# Reading an Interface: A Two-Helix Minibinder on a DUF1652 Domain

The surface covered here is mostly helical, with two short loops at its edge. It mixes greasy patches with charged side chains of both signs, so a binder needs oily residues in some places and matched charges in others. It belongs to a DUF1652 domain-containing protein from *Pseudomonas arsenicoxydans*. Every structure and every outcome below is computed by a prediction model; none has been measured in an assay.

Target sequence: MFLSALELRNIVESSFLPRRCQCTLSPDLSMTVKVYADGATDHLDLVVSGINAKQLNGCREINDLIAGLRFDLEHRSAIQTLHPDRKAL

Starting binder, 68 residues: SEEKRKKIAYYIKQMIQTIQVYALLLKVVYRRIENGEGLKEVIEYAIKIANEMIELLKENIEKIKKVL

Predicted structure:
């Protein structure tokens, strides 16, 4: 049994607390993760889109996704995306 | 050495992240129990989550040993 869409989104968003994080999932199971800057601002520190959520069907895959997102957040000034397109902010 | 120190710090950081992510996965199990889902499936899922976490931590421990 794999996670529901809501459960998956909650895990991704909670992984970045206390930073605000928005995880959205499109009907074609393409996921977008937005991680906001600390403080009272709408400034984004990281945006990753085009994540293939169909391949997130196990705990290891979810852990690997979050590890990659955290790595990208820490190195956002020299961002290189593995999978999907993303923009340095 | 400084290179060795950086590698060990990286593997410990990965272990911290694994624990944090897998705690969130176990929280899903806890919520399913609260919502009245069947105990057999929930327990099997909890055991799978815990075992996978243990295996990932063991992998990182082996990587640390190789650096030493």
């Amino acid at each position: 049994m794999f996670l529901s869409a809501l459960e998956l989104r909650n895990i991704v968003e909670s992984s970045f607390l206390p930073r605000r994080c928005q995880c959205t999932l499109s009907p074609d199971l393409s996921m977008t993760v937005k991680v906001y800057a600390d403080g009272a601002t709408d400034h984004l520190d990281l945006v990753v889109s085009g994540i293939n959520a169909k391949q997130l069907n196990g705990c290891r895959e979810i852990n690997d996704l979050i590890a990659g997102l955290r790595f990208d957040l820490e190195h956002r000034s020299a961002i290189q995306t593995l999978h999907p397109d993303r923009k340095a902010l | 050495s400084e290179e060795k120190r950086k590698k060990i710090a990286y593997y410990i950081k990965q272990m911290i992240q694994t624990i944090q992510v897998y705690a969130l996965l176990l929280k899903v199990v806890y919520r399913r129990i609260e919502n009245g889902e069947g105990l057999k499936e929930v327990i099997e899922y909890a055991i799978k989550i815990a075992n996978e976490m243990i295996e990932l931590l063991k992998e990182n421990i082996e990587k640390i040993k190789k650096v030493l």

The binder's first helix does most of the work. Its Leu24, Leu25 and Val28 cover target Ile11, with Val28 also meeting target Leu3 and Glu7, while Val21 sits against target Asn63 and Ile66. Around them, binder Lys13 pairs with target Glu74, Arg32 with target Glu7, and Gln17 and Gln20 hydrogen-bond to target Asn63 and Arg70. From the second helix, Leu56 and Glu59 meet target Arg60. This design is the first reference; a trial replaces it only if predicted to bind better.

## 1. Arg32 to Ala with Tyr45 to Glu

Introducing Arg32 to Ala and Tyr45 to Glu is predicted to lower binding to the target, so the reference stays. Arg32, on the first helix, had a salt bridge with target Glu7; Ala32 reaches nothing. On the second helix, Glu45 gains a hydrogen bond to the backbone of target Met1, where Tyr45 had no lasting contact. The lost charge pair probably matters more.

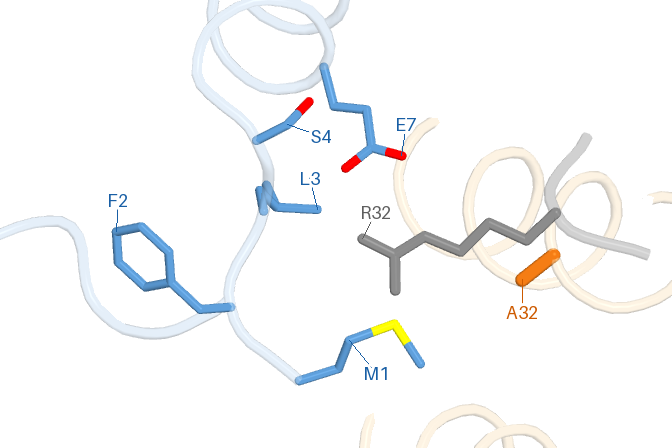
Arg32 to Ala beside target Phe2 and Glu7, with the old side chain gray, the new one orange and the target blue. Only one of the repeated predictions is pictured each time, with dashes for its possible hydrogen bonds; the discussion ignores those that don't recur across predictions.

## 2. Val21 to Ser with Arg32 to Asn

Should the binder carry Val21 to Ser and Arg32 to Asn, its predicted affinity for the target will fall sharply. The reference is unchanged. Val21 covered target Asn63 and Ile66, and Arg32 paired with target Glu7. The model finds no placement it trusts for this variant, so new contacts cannot be read. Both swaps shrink a contact residue, which may be part of the cause.

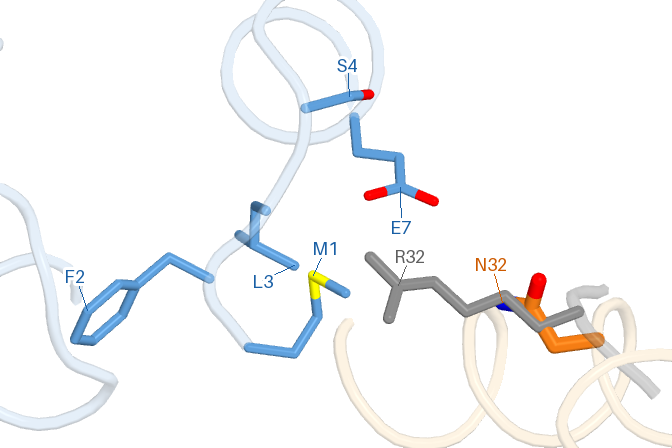
Arg32 to Asn near target Phe2 and Glu7, laid onto the earlier design's pose.

## 3. Gln17 to Arg with Leu56 to Tyr

Tried Gln17 to Arg and Leu56 to Tyr; binding to the target holds about steady, per model, and the reference stays. Gln17 hydrogen-bonded to the backbone of target Asn63. Arg17 instead forms a salt bridge with target Glu74, but sits close to the like charge of target Arg70. Tyr56 gives up Leu56's contact with target Arg60 and only grazes Asn63. Gains and losses plausibly cancel.

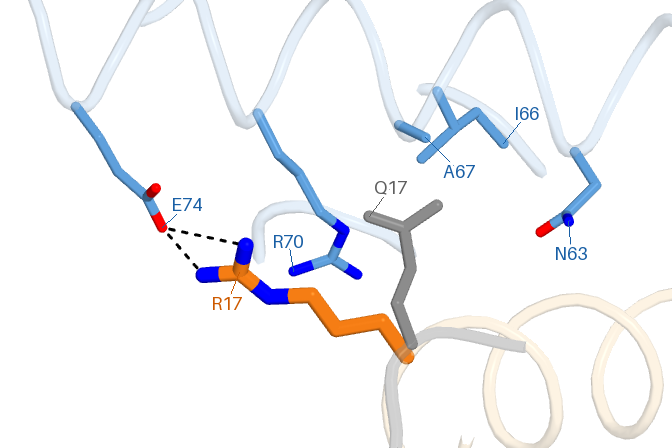
Gln17 to Arg among target Asn63, Arg70 and Glu74.

## 4. Val21 to Thr with Leu56 to Met

Grafting Val21 to Thr and Leu56 to Met onto the reference leaves its predicted grip on the target about the same, so nothing is carried forward. Thr21 leaves target Ile66 but keeps Asn63 and adds a hydrogen bond to it. Met56 holds target Arg60 and also reaches Asn63. Threonine is close to valine in size, which may be why the site tolerates it.

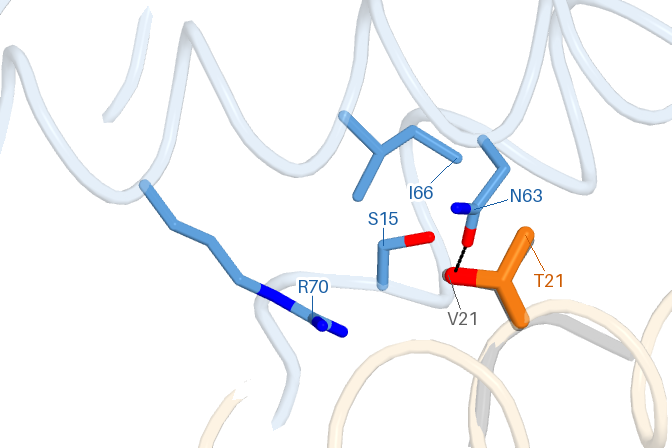
Val21 to Thr facing target Asn63 and Ile66.

## 5. Val28 to Lys with Tyr45 to Phe

Provided Val28 to Lys and Tyr45 to Phe are present, the binder's hold on the target is predicted to loosen badly. The reference stays. Val28 lay against target Leu3, Glu7 and Ile11; Lys28 loses Leu3 and picks up Asn10. Phe45 gains target Phe2 and Leu3, without rescuing the design. A likely reason is that a charged chain suits this partly greasy spot poorly.

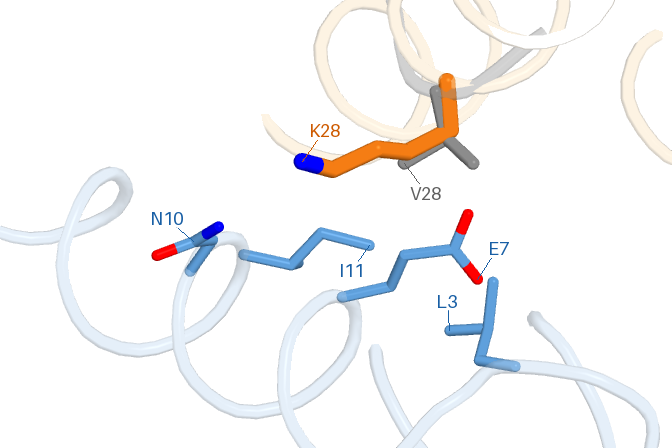
Val28 to Lys beside target Leu3, Glu7, Asn10 and Ile11.

## 6. Leu25 to Val with Glu52 to Lys

When you put Leu25 to Val and Glu52 to Lys into the binder, predicted affinity for the target falls a long way, and the reference stands. Leu25 touched target Ile11 and Cys59; the shorter Val25 keeps only Cys59. Lys52 loses the slight contact Glu52 had with target Cys59 and Arg60. Lysine also brings positive charge towards Arg60, so either swap could be to blame.

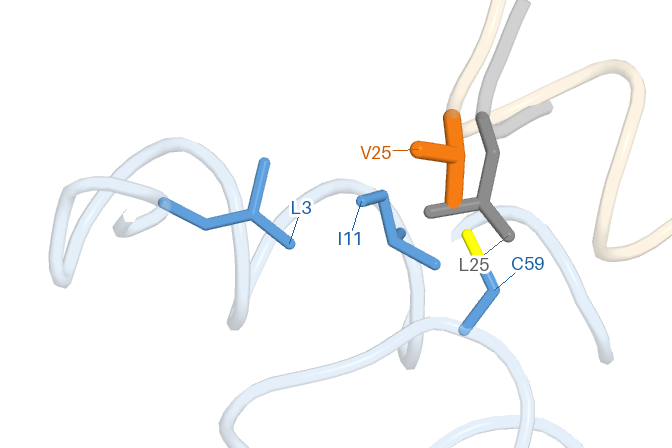
Leu25 to Val near target Ile11 and Cys59.

## 7. Leu24 to Gln with Arg32 to Asn

Introducing Leu24 to Gln and Arg32 to Asn is predicted to lower binding to the target by a wide margin. The reference is kept. Leu24 rested on target Ile11 and Ser14; Gln24 keeps only Ile11. Asn32 has no lasting contact in place of the salt bridge with target Glu7. Binder Leu25 gains target Phe2 and Leu3, but a polar chain against Ile11 and a missing charge probably outweigh that.

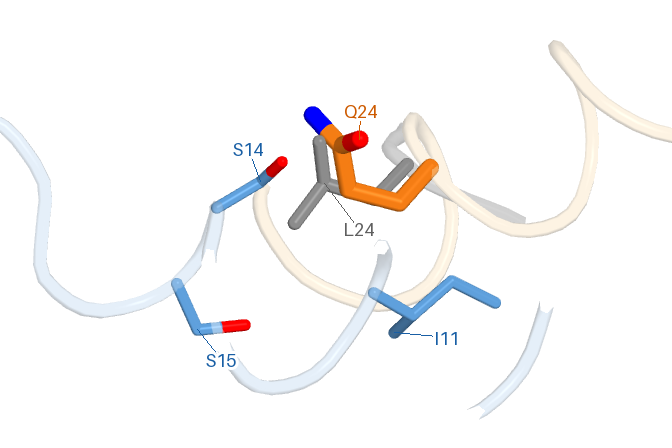
Leu24 to Gln against target Ile11 and Ser14.

## 8. Arg32 to Phe with Leu56 to Thr

Should the binder carry Arg32 to Phe and Leu56 to Thr, its predicted affinity for the target will drop heavily, leaving the reference in place. Phe32 still lies against target Glu7, but an aromatic ring cannot form the salt bridge arginine made. Thr56, smaller than leucine, merely brushes target Arg60 and Asn63. The trial does not separate the two losses.

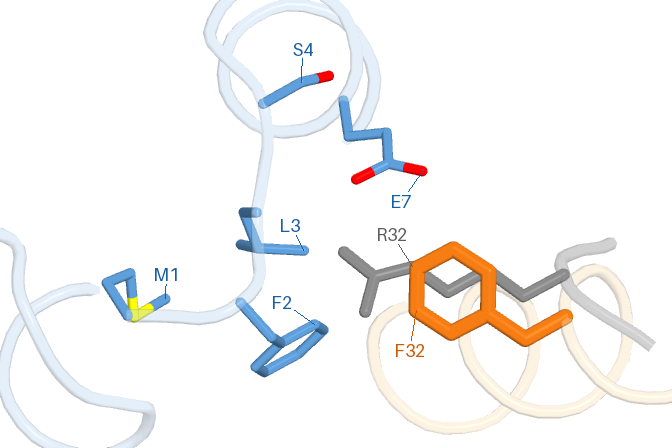
Arg32 to Phe next to target Glu7 and Phe2.

## 9. Ile16 to Lys with Gln20 to Asn

Tried Ile16 to Lys and Gln20 to Asn; binding to the target drops, per model, and the reference remains. Gln20 hydrogen-bonded to target Arg70. Asn20, one carbon shorter, loses that bond and just grazes target Ser15. Position 16 has no lasting target contact before or after, so the contacts say nothing about its share.

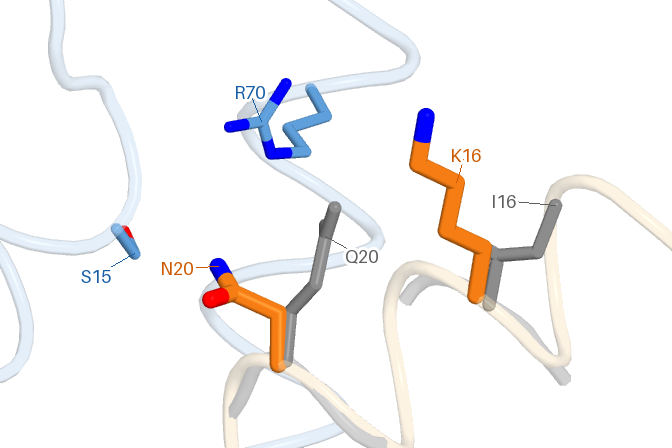
Gln20 to Asn and Ile16 to Lys, with target Ser15 and Arg70.

## 10. Arg32 to His with Glu52 to Leu

Grafting Arg32 to His and Glu52 to Leu onto the reference greatly loosens its predicted grip on the target, so neither is kept. His32 hydrogen-bonds to target Glu7 and touches Phe2, while neighboring binder Arg31 takes up a salt bridge with Glu7. Leu52 makes the same faint contacts as Glu52. Binder Gln17 loses its bond to the backbone of target Asn63, but the contacts do not fully explain so large a fall.

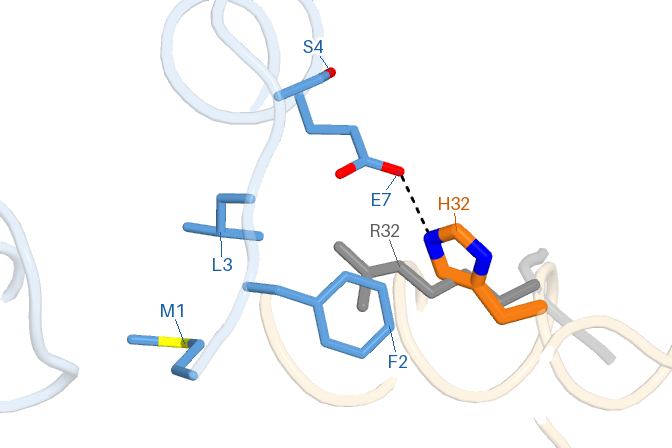
Arg32 to His with target Phe2 and Glu7.

## 11. Arg32 to Ile with Tyr45 to Gln

Provided Arg32 to Ile and Tyr45 to Gln are present, the binder's hold on the target is predicted to loosen. The reference stays. Ile32 has no lasting contact, and the salt bridge with target Glu7 is gone. Gln45 gains target Phe2. An uncharged chain cannot pair with glutamate, which fits the loss.

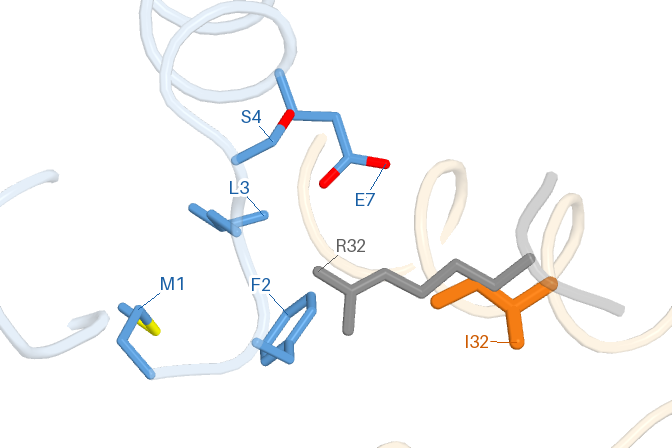
Arg32 to Ile near target Phe2 and Glu7.

## 12. Leu24 to Phe with Ile49 to Ala

When you put Leu24 to Phe and Ile49 to Ala into the binder, predicted affinity for the target rises, and this design becomes the new reference. Phe24 keeps target Ile11 and Ser14 and adds Ser15. Ala49, on the second helix, makes only a faint contact with target Cys59, as Ile49 did. Elsewhere, binder Leu25 gains target Leu3, while Val21 trades Asn63 and Ile66 for Ile62. Which swap helps is unresolved.

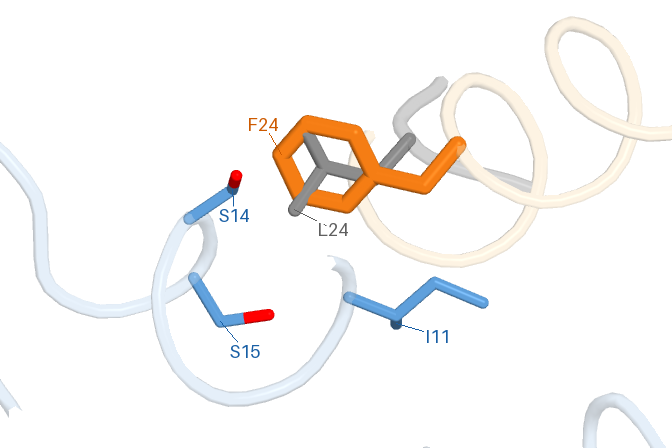
Leu24 to Phe over target Ile11, Ser14 and Ser15.

## 13. Gln17 to Asn with Phe24 to Leu

Introducing Gln17 to Asn and Phe24 to Leu is predicted to raise binding to the target again, and the result is the new reference. Asn17 keeps Gln17's hydrogen bonds to target Asn63 and Arg70 while shedding its packing on Ile66 and Ala67. Leu24 gives up target Ser15. Binder Val21 regains Asn63 and Ile66, perhaps because the shorter Asn17 leaves more room. Credit stays shared, though Phe24 is evidently not essential to the gain.

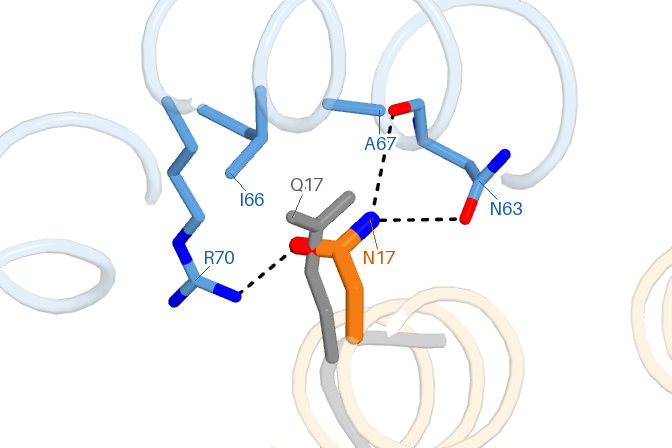
Gln17 to Asn with target Asn63, Ile66 and Arg70.

## 14. Val28 to Tyr with Glu55 to Asp

Should the binder carry Val28 to Tyr and Glu55 to Asp, its predicted affinity for the target will fall, so the reference holds. Tyr28 gains a hydrogen bond to target Asn10 but loses Leu3. Asp55 grazes target Arg60 just as Glu55 did. Binder Val21 leaves Ile66, and Tyr45 leaves Leu3. Tyrosine's bulk may disturb its surroundings.

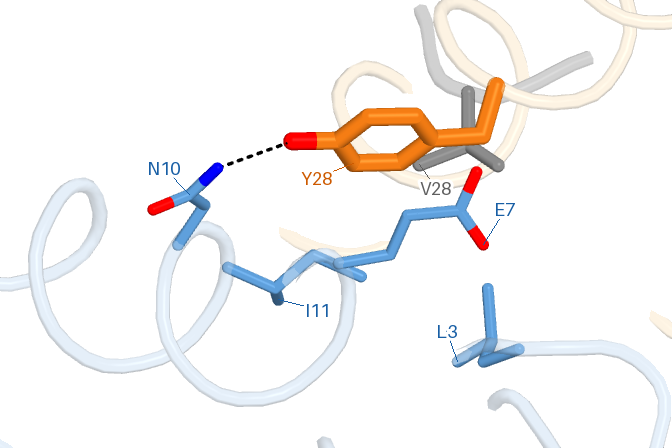
Val28 to Tyr beside target Leu3, Asn10 and Ile11.

## 15. Ala49 to Glu with Glu52 to Gln

Tried Ala49 to Glu and Glu52 to Gln; binding to the target drops, per model, and the reference stays. Glu49 gains target Gly58 and a hydrogen bond to the backbone of Cys59. Gln52 bonds to target Arg60 but loses Glu52's bonds to the backbone of Cys59 and Arg60. It also removes a like charge near target Glu61, yet no net benefit follows. The contacts leave the cause open.

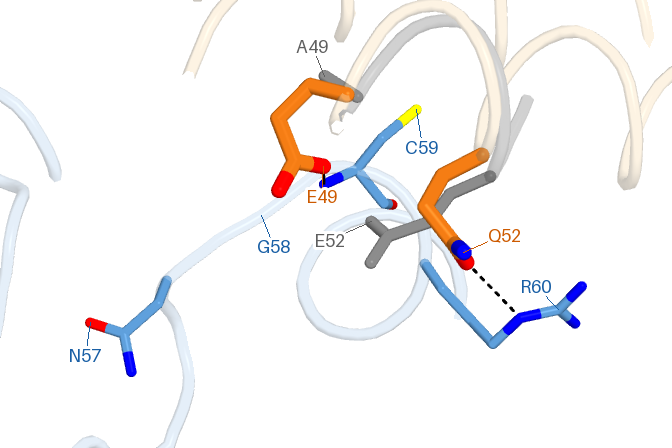
Glu52 to Gln and Ala49 to Glu around target Gly58, Cys59 and Arg60.

## 16. Arg32 to Ile with Tyr45 to Trp

Grafting Arg32 to Ile and Tyr45 to Trp onto the reference severely loosens its predicted grip on the target, and neither is carried forward. Arg32 here pairs with target Glu7 and hydrogen-bonds to the backbone of Phe2; Ile32 only skims Phe2. Trp45 keeps Tyr45's contacts and adds target Met1. Binder Arg31 pairs with Glu7 instead, but apparently does not make up for Arg32.

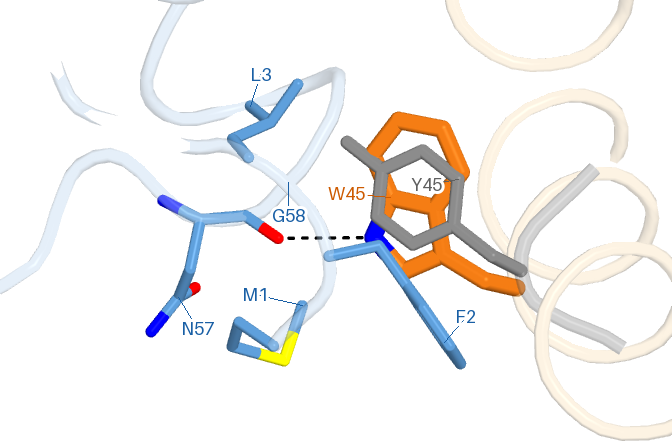
Tyr45 to Trp with target Met1, Phe2, Leu3 and Asn57.

## 17. Glu41 to Arg with Ala49 to Thr

Provided Glu41 to Arg and Ala49 to Thr are present, the binder's hold on the target is predicted to stay about the same, so the reference is not replaced. Arg41 rests on target Phe2 as Glu41 did, which suggests that charge matters little there. Thr49 gains target Gly58.

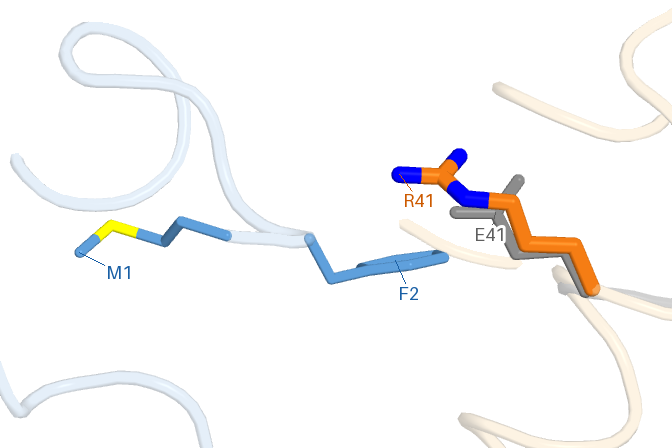
Glu41 to Arg against target Phe2.

## The final design

The best design is the one from trial 13. It differs from the start only by Gln17 to Asn and Ile49 to Ala, and together these are predicted to bind far better.

Final binder: SEEKRKKIAYYIKQMINTIQVYALLLKVVYRRIENGEGLKEVIEYAIKAANEMIELLKENIEKIKKVL

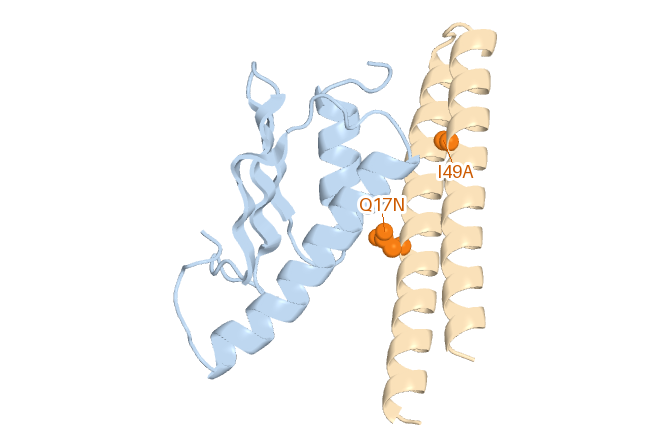
The whole final complex, target pale blue and binder pale orange, with the side chains that differ from the start as orange spheres.

## What this target wants from a binder

The predictions most clearly favor arginine at binder position 32, facing target Glu7. Alanine, asparagine, phenylalanine, histidine and isoleucine all appear in losing trials, always beside a second swap.

Along the first helix, they favor greasy side chains that fit target Leu3, Ile11 and Ile66. Valine suits position 28 better than lysine or tyrosine did in their pairs. Leucine serves at 24 and 25, and phenylalanine is workable at 24. Position 21 accepts valine or threonine, while serine appears only in a failing pair.

Near target Asn63 and Arg70, polar side chains of the right length are favored: asparagine at 17 and glutamine at 20. On the second helix, a small residue at 49 looks suitable, and leucine or methionine at 56. Glutamate at 52 is the safer choice, since every replacement sits in a losing pair.

What to avoid is losing the charge at 32, putting lysine at 28, or trusting a new contact alone: several losing trials gain one.